Reshaping a nanobody against a bacterial nucleotidyl transferase domain protein

The starting design is a nanobody modelled with its three CDR loops and a little of its framework against a largely hydrophobic face of the target, a bacterial polymerase nucleotidyl transferase domain-containing protein. All structures and binding effects here are computed, not measured, and may be mistaken.

Target sequence: MNKFVDYEQAIAGVCREVGVVRLDLFGSITKSGFGPESDVDVLARFDRRPGRMFGRYFELKERLEEIFGRPVDVVIEDAVHNPYFREALQRTRVRVYEA

Starting nanobody, numbered sequentially rather than by an antibody scheme: QVQLVESGGGLVQAGGSLRLSCVVSGSVLDYVGVGWYRQAPGKQRELVAAIMFDDSPEYVDSVKGRFTISKDNAKKTVYLQMNSLKPEDTADYFCNLVLQFSRENQVWGQGTQVTVSS

Binder Leu47, Ala50, Met52, Glu58 and Val98 gather around target Phe54, on a helix that also carries Met53, Tyr57 and Phe58. Binder Val32, Phe53 and Gln100 meet a target strand at Val75 and Ile76, while binder Phe101 lies against target Val75 and Phe85. Each mutant is compared with the parent sequence, meaning the best design so far.

Met52Leu + Phe53Tyr + Val98Asn ranks lower than the starting design. The original side chains cover target Met53, Phe54, Tyr57, Phe58 and Ile76. A polar asparagine may suit that oily surface poorly, but the mutant cannot be placed reliably, so its contacts are unknown.

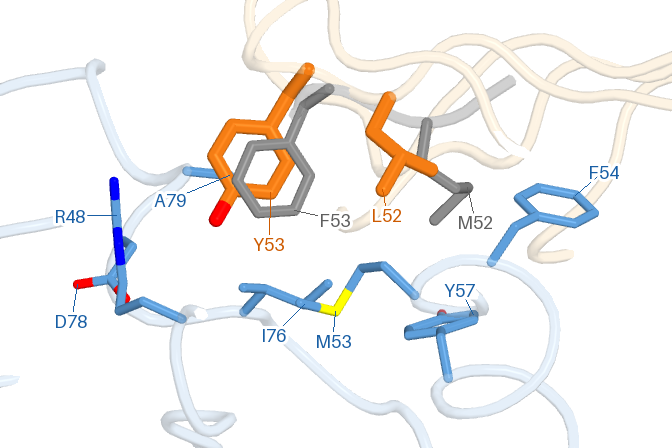
Phe53Tyr and Met52Leu, with old side chains in gray, new ones in orange, and target residues including Met53, Phe54 and Ile76 in blue. Only one of the repeated predictions is pictured each time, with dashes for its possible hydrogen bonds; the text goes by what most predictions agree on, which may be fewer bonds.

Ala50Tyr + Gln100Tyr ranks far lower. In the parent sequence, Ala50 touches target Phe54 and Gln100 hydrogen-bonds to the backbone of target Ile76. Tyrosines could crowd the first site and forfeit the bond at the second, though there is no dependable pose to check.

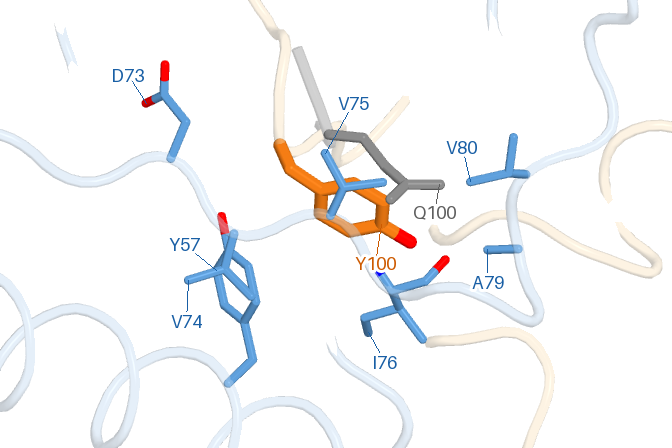
Gln100Tyr beside target Val75 and Ile76.

Ser56Asn + Phe101Tyr ranks far higher and becomes the parent sequence. Tyr101 keeps target Val75 and Phe85, adds Phe26 and Asp73, and hydrogen-bonds to Asp41, whereas Asn56 loses serine's contact with target Gly51. A hydroxyl meeting a carboxylate is a plausible gain, but the substitutions arrive together and other contacts change too, with binder Tyr37 now reaching target Phe54.

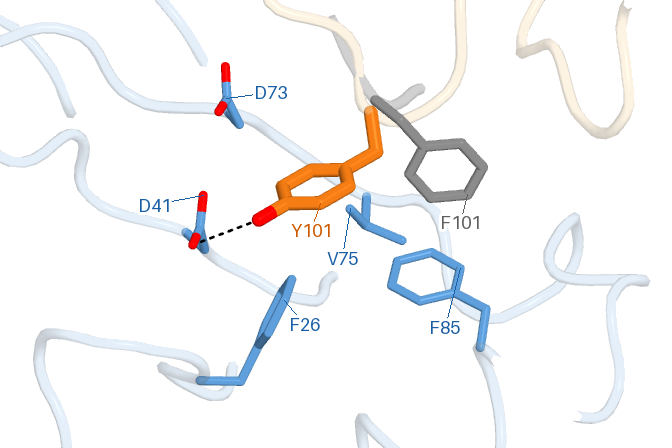
Phe101Tyr among target Phe26, Asp41, Val75 and Phe85.

With Met52Leu + Tyr101Phe, the design ranks far lower. Phenylalanine lacks the hydroxyl that bonds to target Asp41, and leucine has less reach than the methionine spanning target Met53, Phe54 and Tyr57. No trustworthy pose emerges, and neither substitution can be singled out.

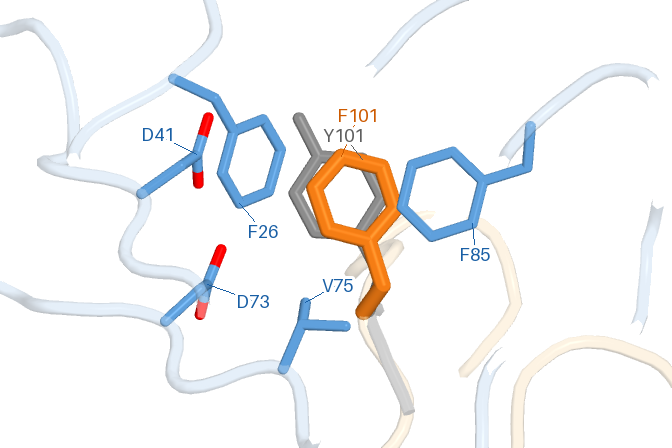
Tyr101Phe near target Asp41, Asp73 and Phe85.

Asp30Leu + Tyr101Pro also ranks far lower, and its placement is uncertain. Leucine cannot reproduce the carboxylate of Asp30, which bonds to the backbone of target His81. Proline removes the aromatic ring lying against target Val75 and Phe85 and may also distort CDR3.

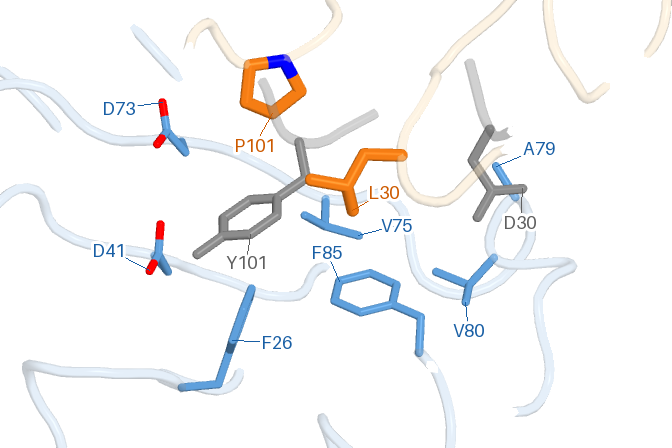
Tyr101Pro and Asp30Leu with target Asp41, Val75, Val80 and Phe85.

The mutant Asp30Ile + Val32Gln + Asp54Val ranks far lower. Gln32 gains backbone hydrogen bonds to target Val74 and Ile76, and Val54 extends its contacts from target Met53 to Asp78 and Ala79. However, Ile30 lets go of target His81, and binder Phe53 loses target Phe46, Met53 and Ile76. The new bonds apparently do not repay those losses.

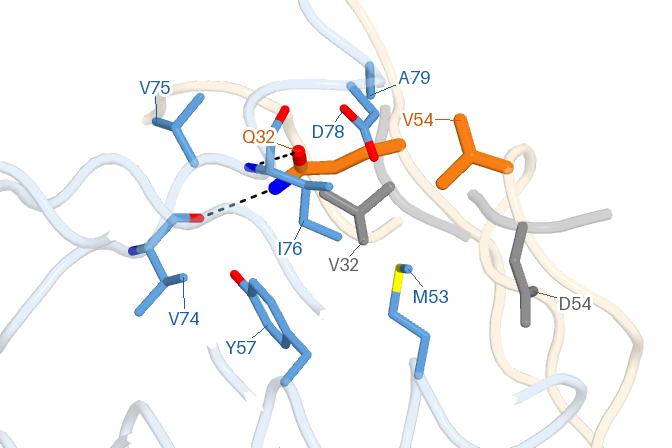
Val32Gln and Asp54Val near target Met53, Val74, Ile76 and Asp78.

Val34Tyr + Tyr101Phe ranks higher, and both substitutions are carried forward. Tyr34 grazes target Phe54, where valine had no lasting contact. Phe101 gives up target Phe26, Asp41 and Asp73 but keeps Val75 and Phe85 and adds Val80, while binder Leu29 reaches target His81 and Asn82. The Asp41 hydrogen bond therefore seems dispensable in this setting. Tyr34 may act indirectly, since its light touch hardly explains the gain.

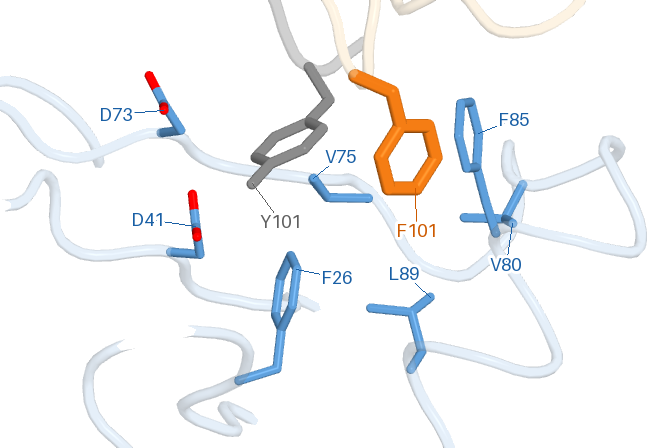
Tyr101Phe with target Asp41, Val75, Val80 and Phe85.

Tyr31Phe + Met52Phe + Gln100Ile ranks far lower than this new parent sequence. Binder positions 31 and 52 keep their partners, but Ile100 loses the hydrogen bond to target Ile76, and Phe101 loses target Val80. Taking an amide away from the target strand is a likely cost, although extra bulk at 52 may contribute.

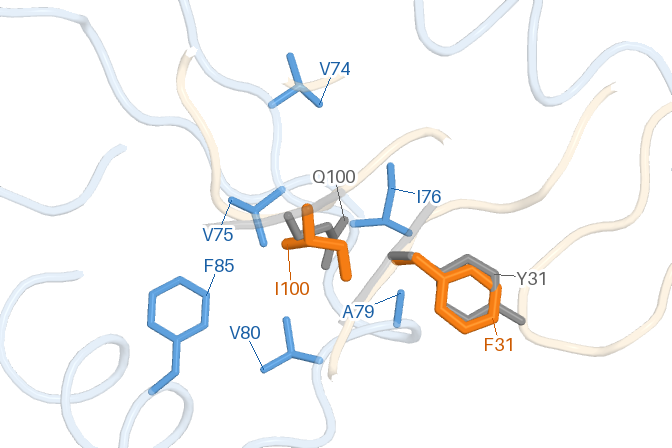
Gln100Ile and Tyr31Phe beside target Val75, Ile76 and Ala79.

Asp30Tyr + Tyr59Glu + Phe101Trp ranks lower. Trp101 trades target Val80 for Phe26 and Leu89, and Glu59 loses a faint contact with target Arg52. Tyr30 rests on target Phe85, abandoning aspartate's bonds to the His81 and Asn82 backbone, which the added aromatic contact may fail to replace.

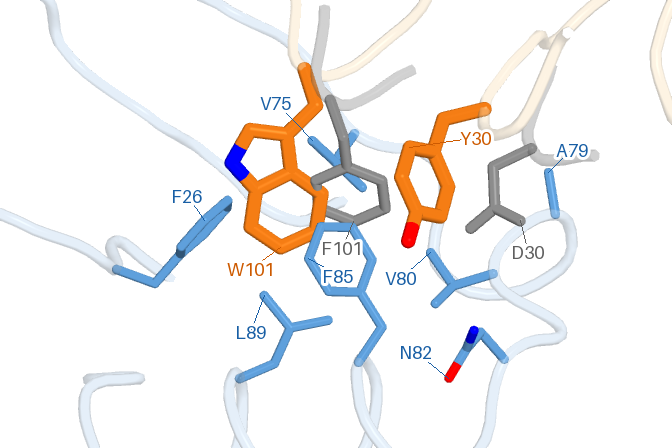
Phe101Trp and Asp30Tyr among target Phe26, Asn82, Phe85 and Leu89.

For Ala50Met + Phe53Leu, the ranking is far lower. Methionine may be too long for alanine's place against target Phe54, and leucine offers less surface than the ring covering target Ile76, Asp78 and Ala79. Without a reliable pose, both ideas remain conjecture.

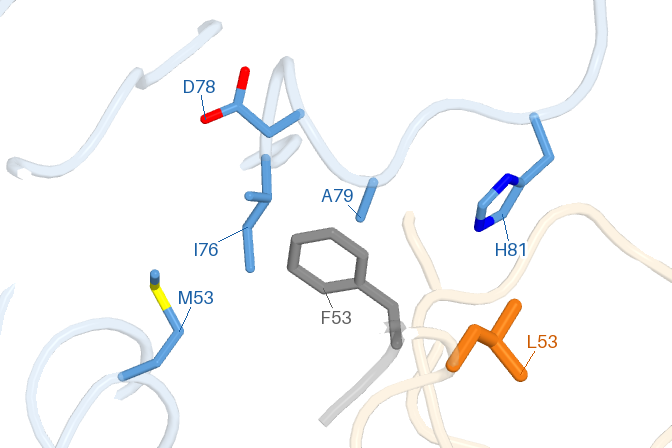
Phe53Leu near target Ile76, Asp78 and Ala79.

Met52Leu + Phe53Trp + Gln106Ile ranks higher and takes over as the parent sequence. Trp53 retains target Ile76, Asp78 and Ala79, adds Met53 and His81, and hydrogen-bonds to the Asp78 backbone. Its indole offers both a broad face and an NH donor, which probably suits this mixed surface. Leu52 preserves contact with target Met53 and Phe54, Ile106 adds target Lys61 to Phe58, and binder Asn96 now meets target Phe54, so the credit may be shared.

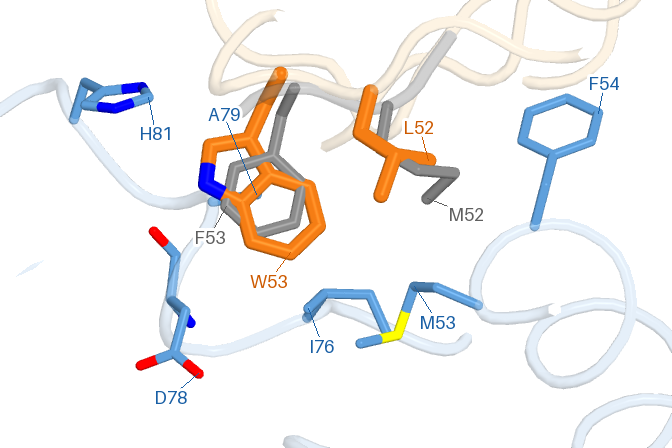
Phe53Trp and Met52Leu against target Met53, Phe54, Asp78 and His81.

Tyr31His + Leu52Phe + Trp53Thr ranks far lower. Contacts at binder positions 31 and 52 are unchanged, but the small Thr53 only brushes target Ala79 and His81. Losing tryptophan's broad coverage and its bond to target Asp78 is the most evident explanation.

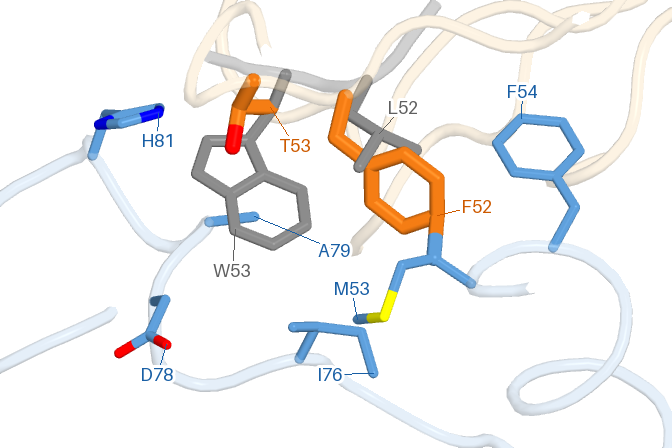
Trp53Thr and Leu52Phe with target Met53, Phe54, Ala79 and His81.

Gly35Val + Trp53Phe likewise ranks far lower. Val35 presses more closely on target Phe54 than glycine does, while Phe53 loses target His81 and the Asp78 bond. The nanobody shifts, and binder Asp30 loses its bonds to target His81 and Asn82, suggesting that local changes can unsettle another loop.

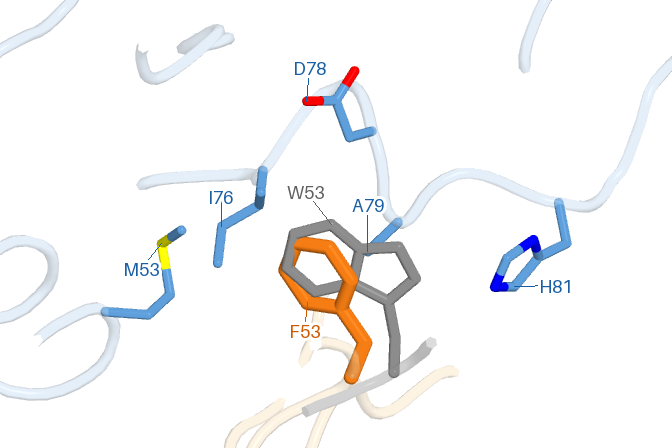
Trp53Phe beside target Ile76, Asp78 and His81.

The pair Trp53Tyr + Phe101Gly ranks lower. Tyr53 keeps target Met53, Asp78 and Ala79 but loses Ile76, His81 and the hydrogen bond. Gly101 merely skims target Phe85, where phenylalanine also covers Val75, Val80 and Leu89. Both substitutions probably leave hydrophobic surface less well buried.

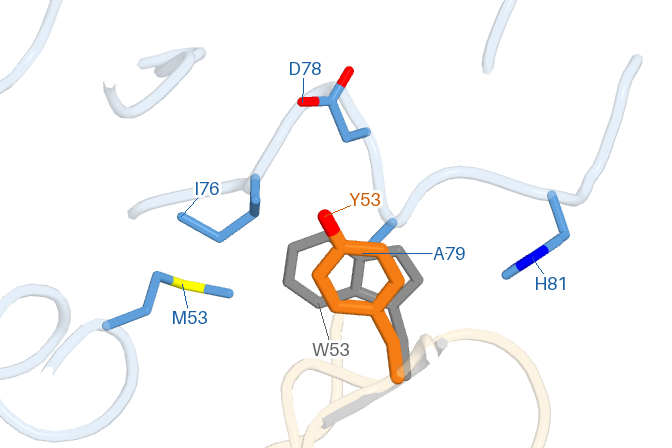
Trp53Tyr near target Met53, Asp78 and Ala79.

Gly33Ala + Leu52Ile ranks far lower. Ala33 makes fuller contact with target Phe54, but binder Ile52 and Asn96 lose that ring, and Trp53 loses its bond to target Asp78. An added methyl and a relocated branch are small changes, so the fit here appears tight.

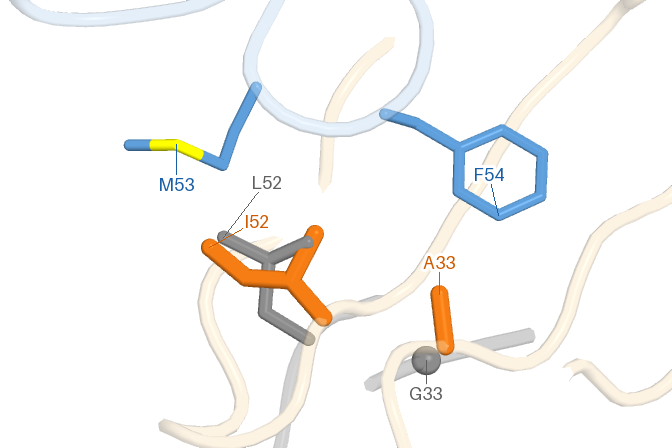
Leu52Ile and Gly33Ala beside target Met53 and Phe54.

With Tyr34Ile + Asn96Tyr + Val98Ile, the design again ranks far lower. All three positions still touch target Phe54, position 34 only lightly, and Ile98 retains target Tyr57 and Phe58. Binder Tyr37 loses target Phe54, hinting at crowding, but the contacts do not account for so large a drop.

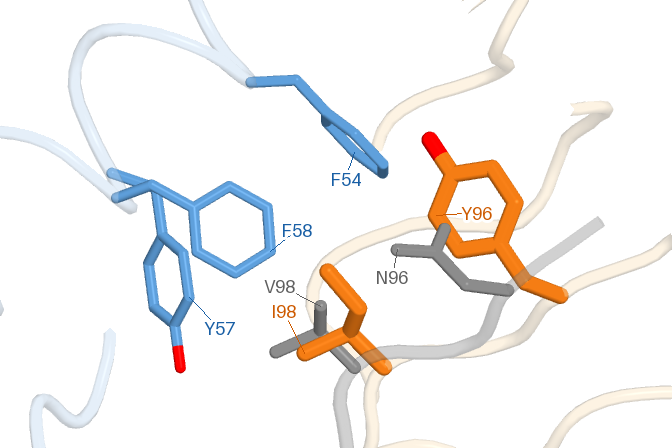
Val98Ile and Asn96Tyr against target Phe54, Tyr57 and Phe58.

Leu52Ile + Trp53Phe ranks far lower. Ile52 adds target Tyr57 and Phe53 adds target Phe46, but the smaller ring loses target Asp78 and His81, and binder Asp30 loses its bond to target Asn82. The new hydrophobic contacts seem a poor exchange for the hold on that stretch.

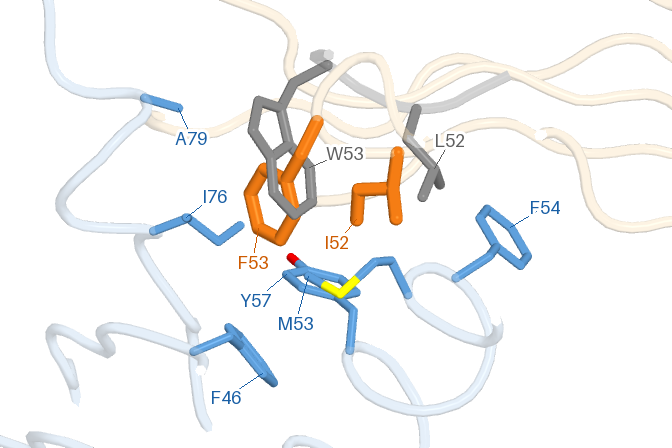
Trp53Phe and Leu52Ile, with the old binder laid onto the new pose, near target Phe46, Met53, Tyr57 and Ile76.

The best design overall is the Met52Leu + Phe53Trp + Gln106Ile mutant, which inherits Val34Tyr and Ser56Asn and has phenylalanine restored at 101. It ranks far higher than the starting design, and its interface is predicted with confidence.

Final sequence: QVQLVESGGGLVQAGGSLRLSCVVSGSVLDYVGYGWYRQAPGKQRELVAAILWDDNPEYVDSVKGRFTISKDNAKKTVYLQMNSLKPEDTADYFCNLVLQFSRENIVWGQGTQVTVSS

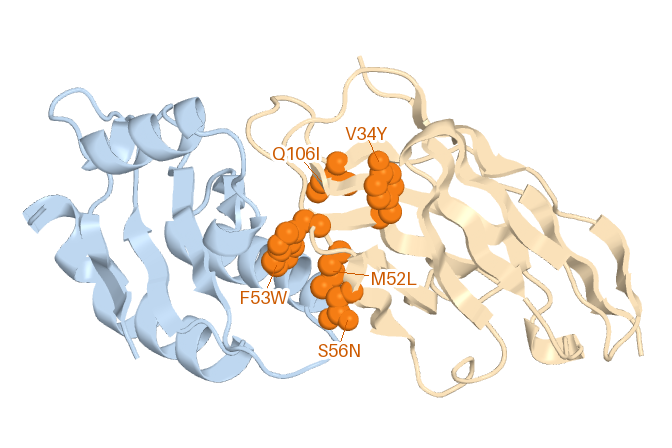
The final complex, with the target pale blue, the binder pale orange, and side chains that differ from the start as orange spheres.

What this target wants must be inferred from combinations, since no substitution is tested alone. The predictions favor a close fit around target Phe54, supplied by binder Tyr37, Leu47, Ala50, Leu52, Asn96 and Val98, with Ile106 beside target Phe58. They favor tryptophan at binder 53, spanning the target from Met53 to His81 and bonding to Asp78, and an aromatic ring at 101 against target Val75 and Phe85, either phenylalanine or tyrosine depending on the surrounding sequence. They also favor keeping the polar residues that bond to target backbone: binder Asp30 at His81 and Asn82, Gln100 at Ile76, and Glu58, which is never varied, at Arg52 through Phe54.

The predictions disfavor combinations that put hydrophobic or aromatic residues at binder 30 or 100, shrink Trp53, remove the aromatic ring at 101, place isoleucine or phenylalanine at 52, or enlarge Gly33, Gly35, Ala50 or Asn96 around target Phe54.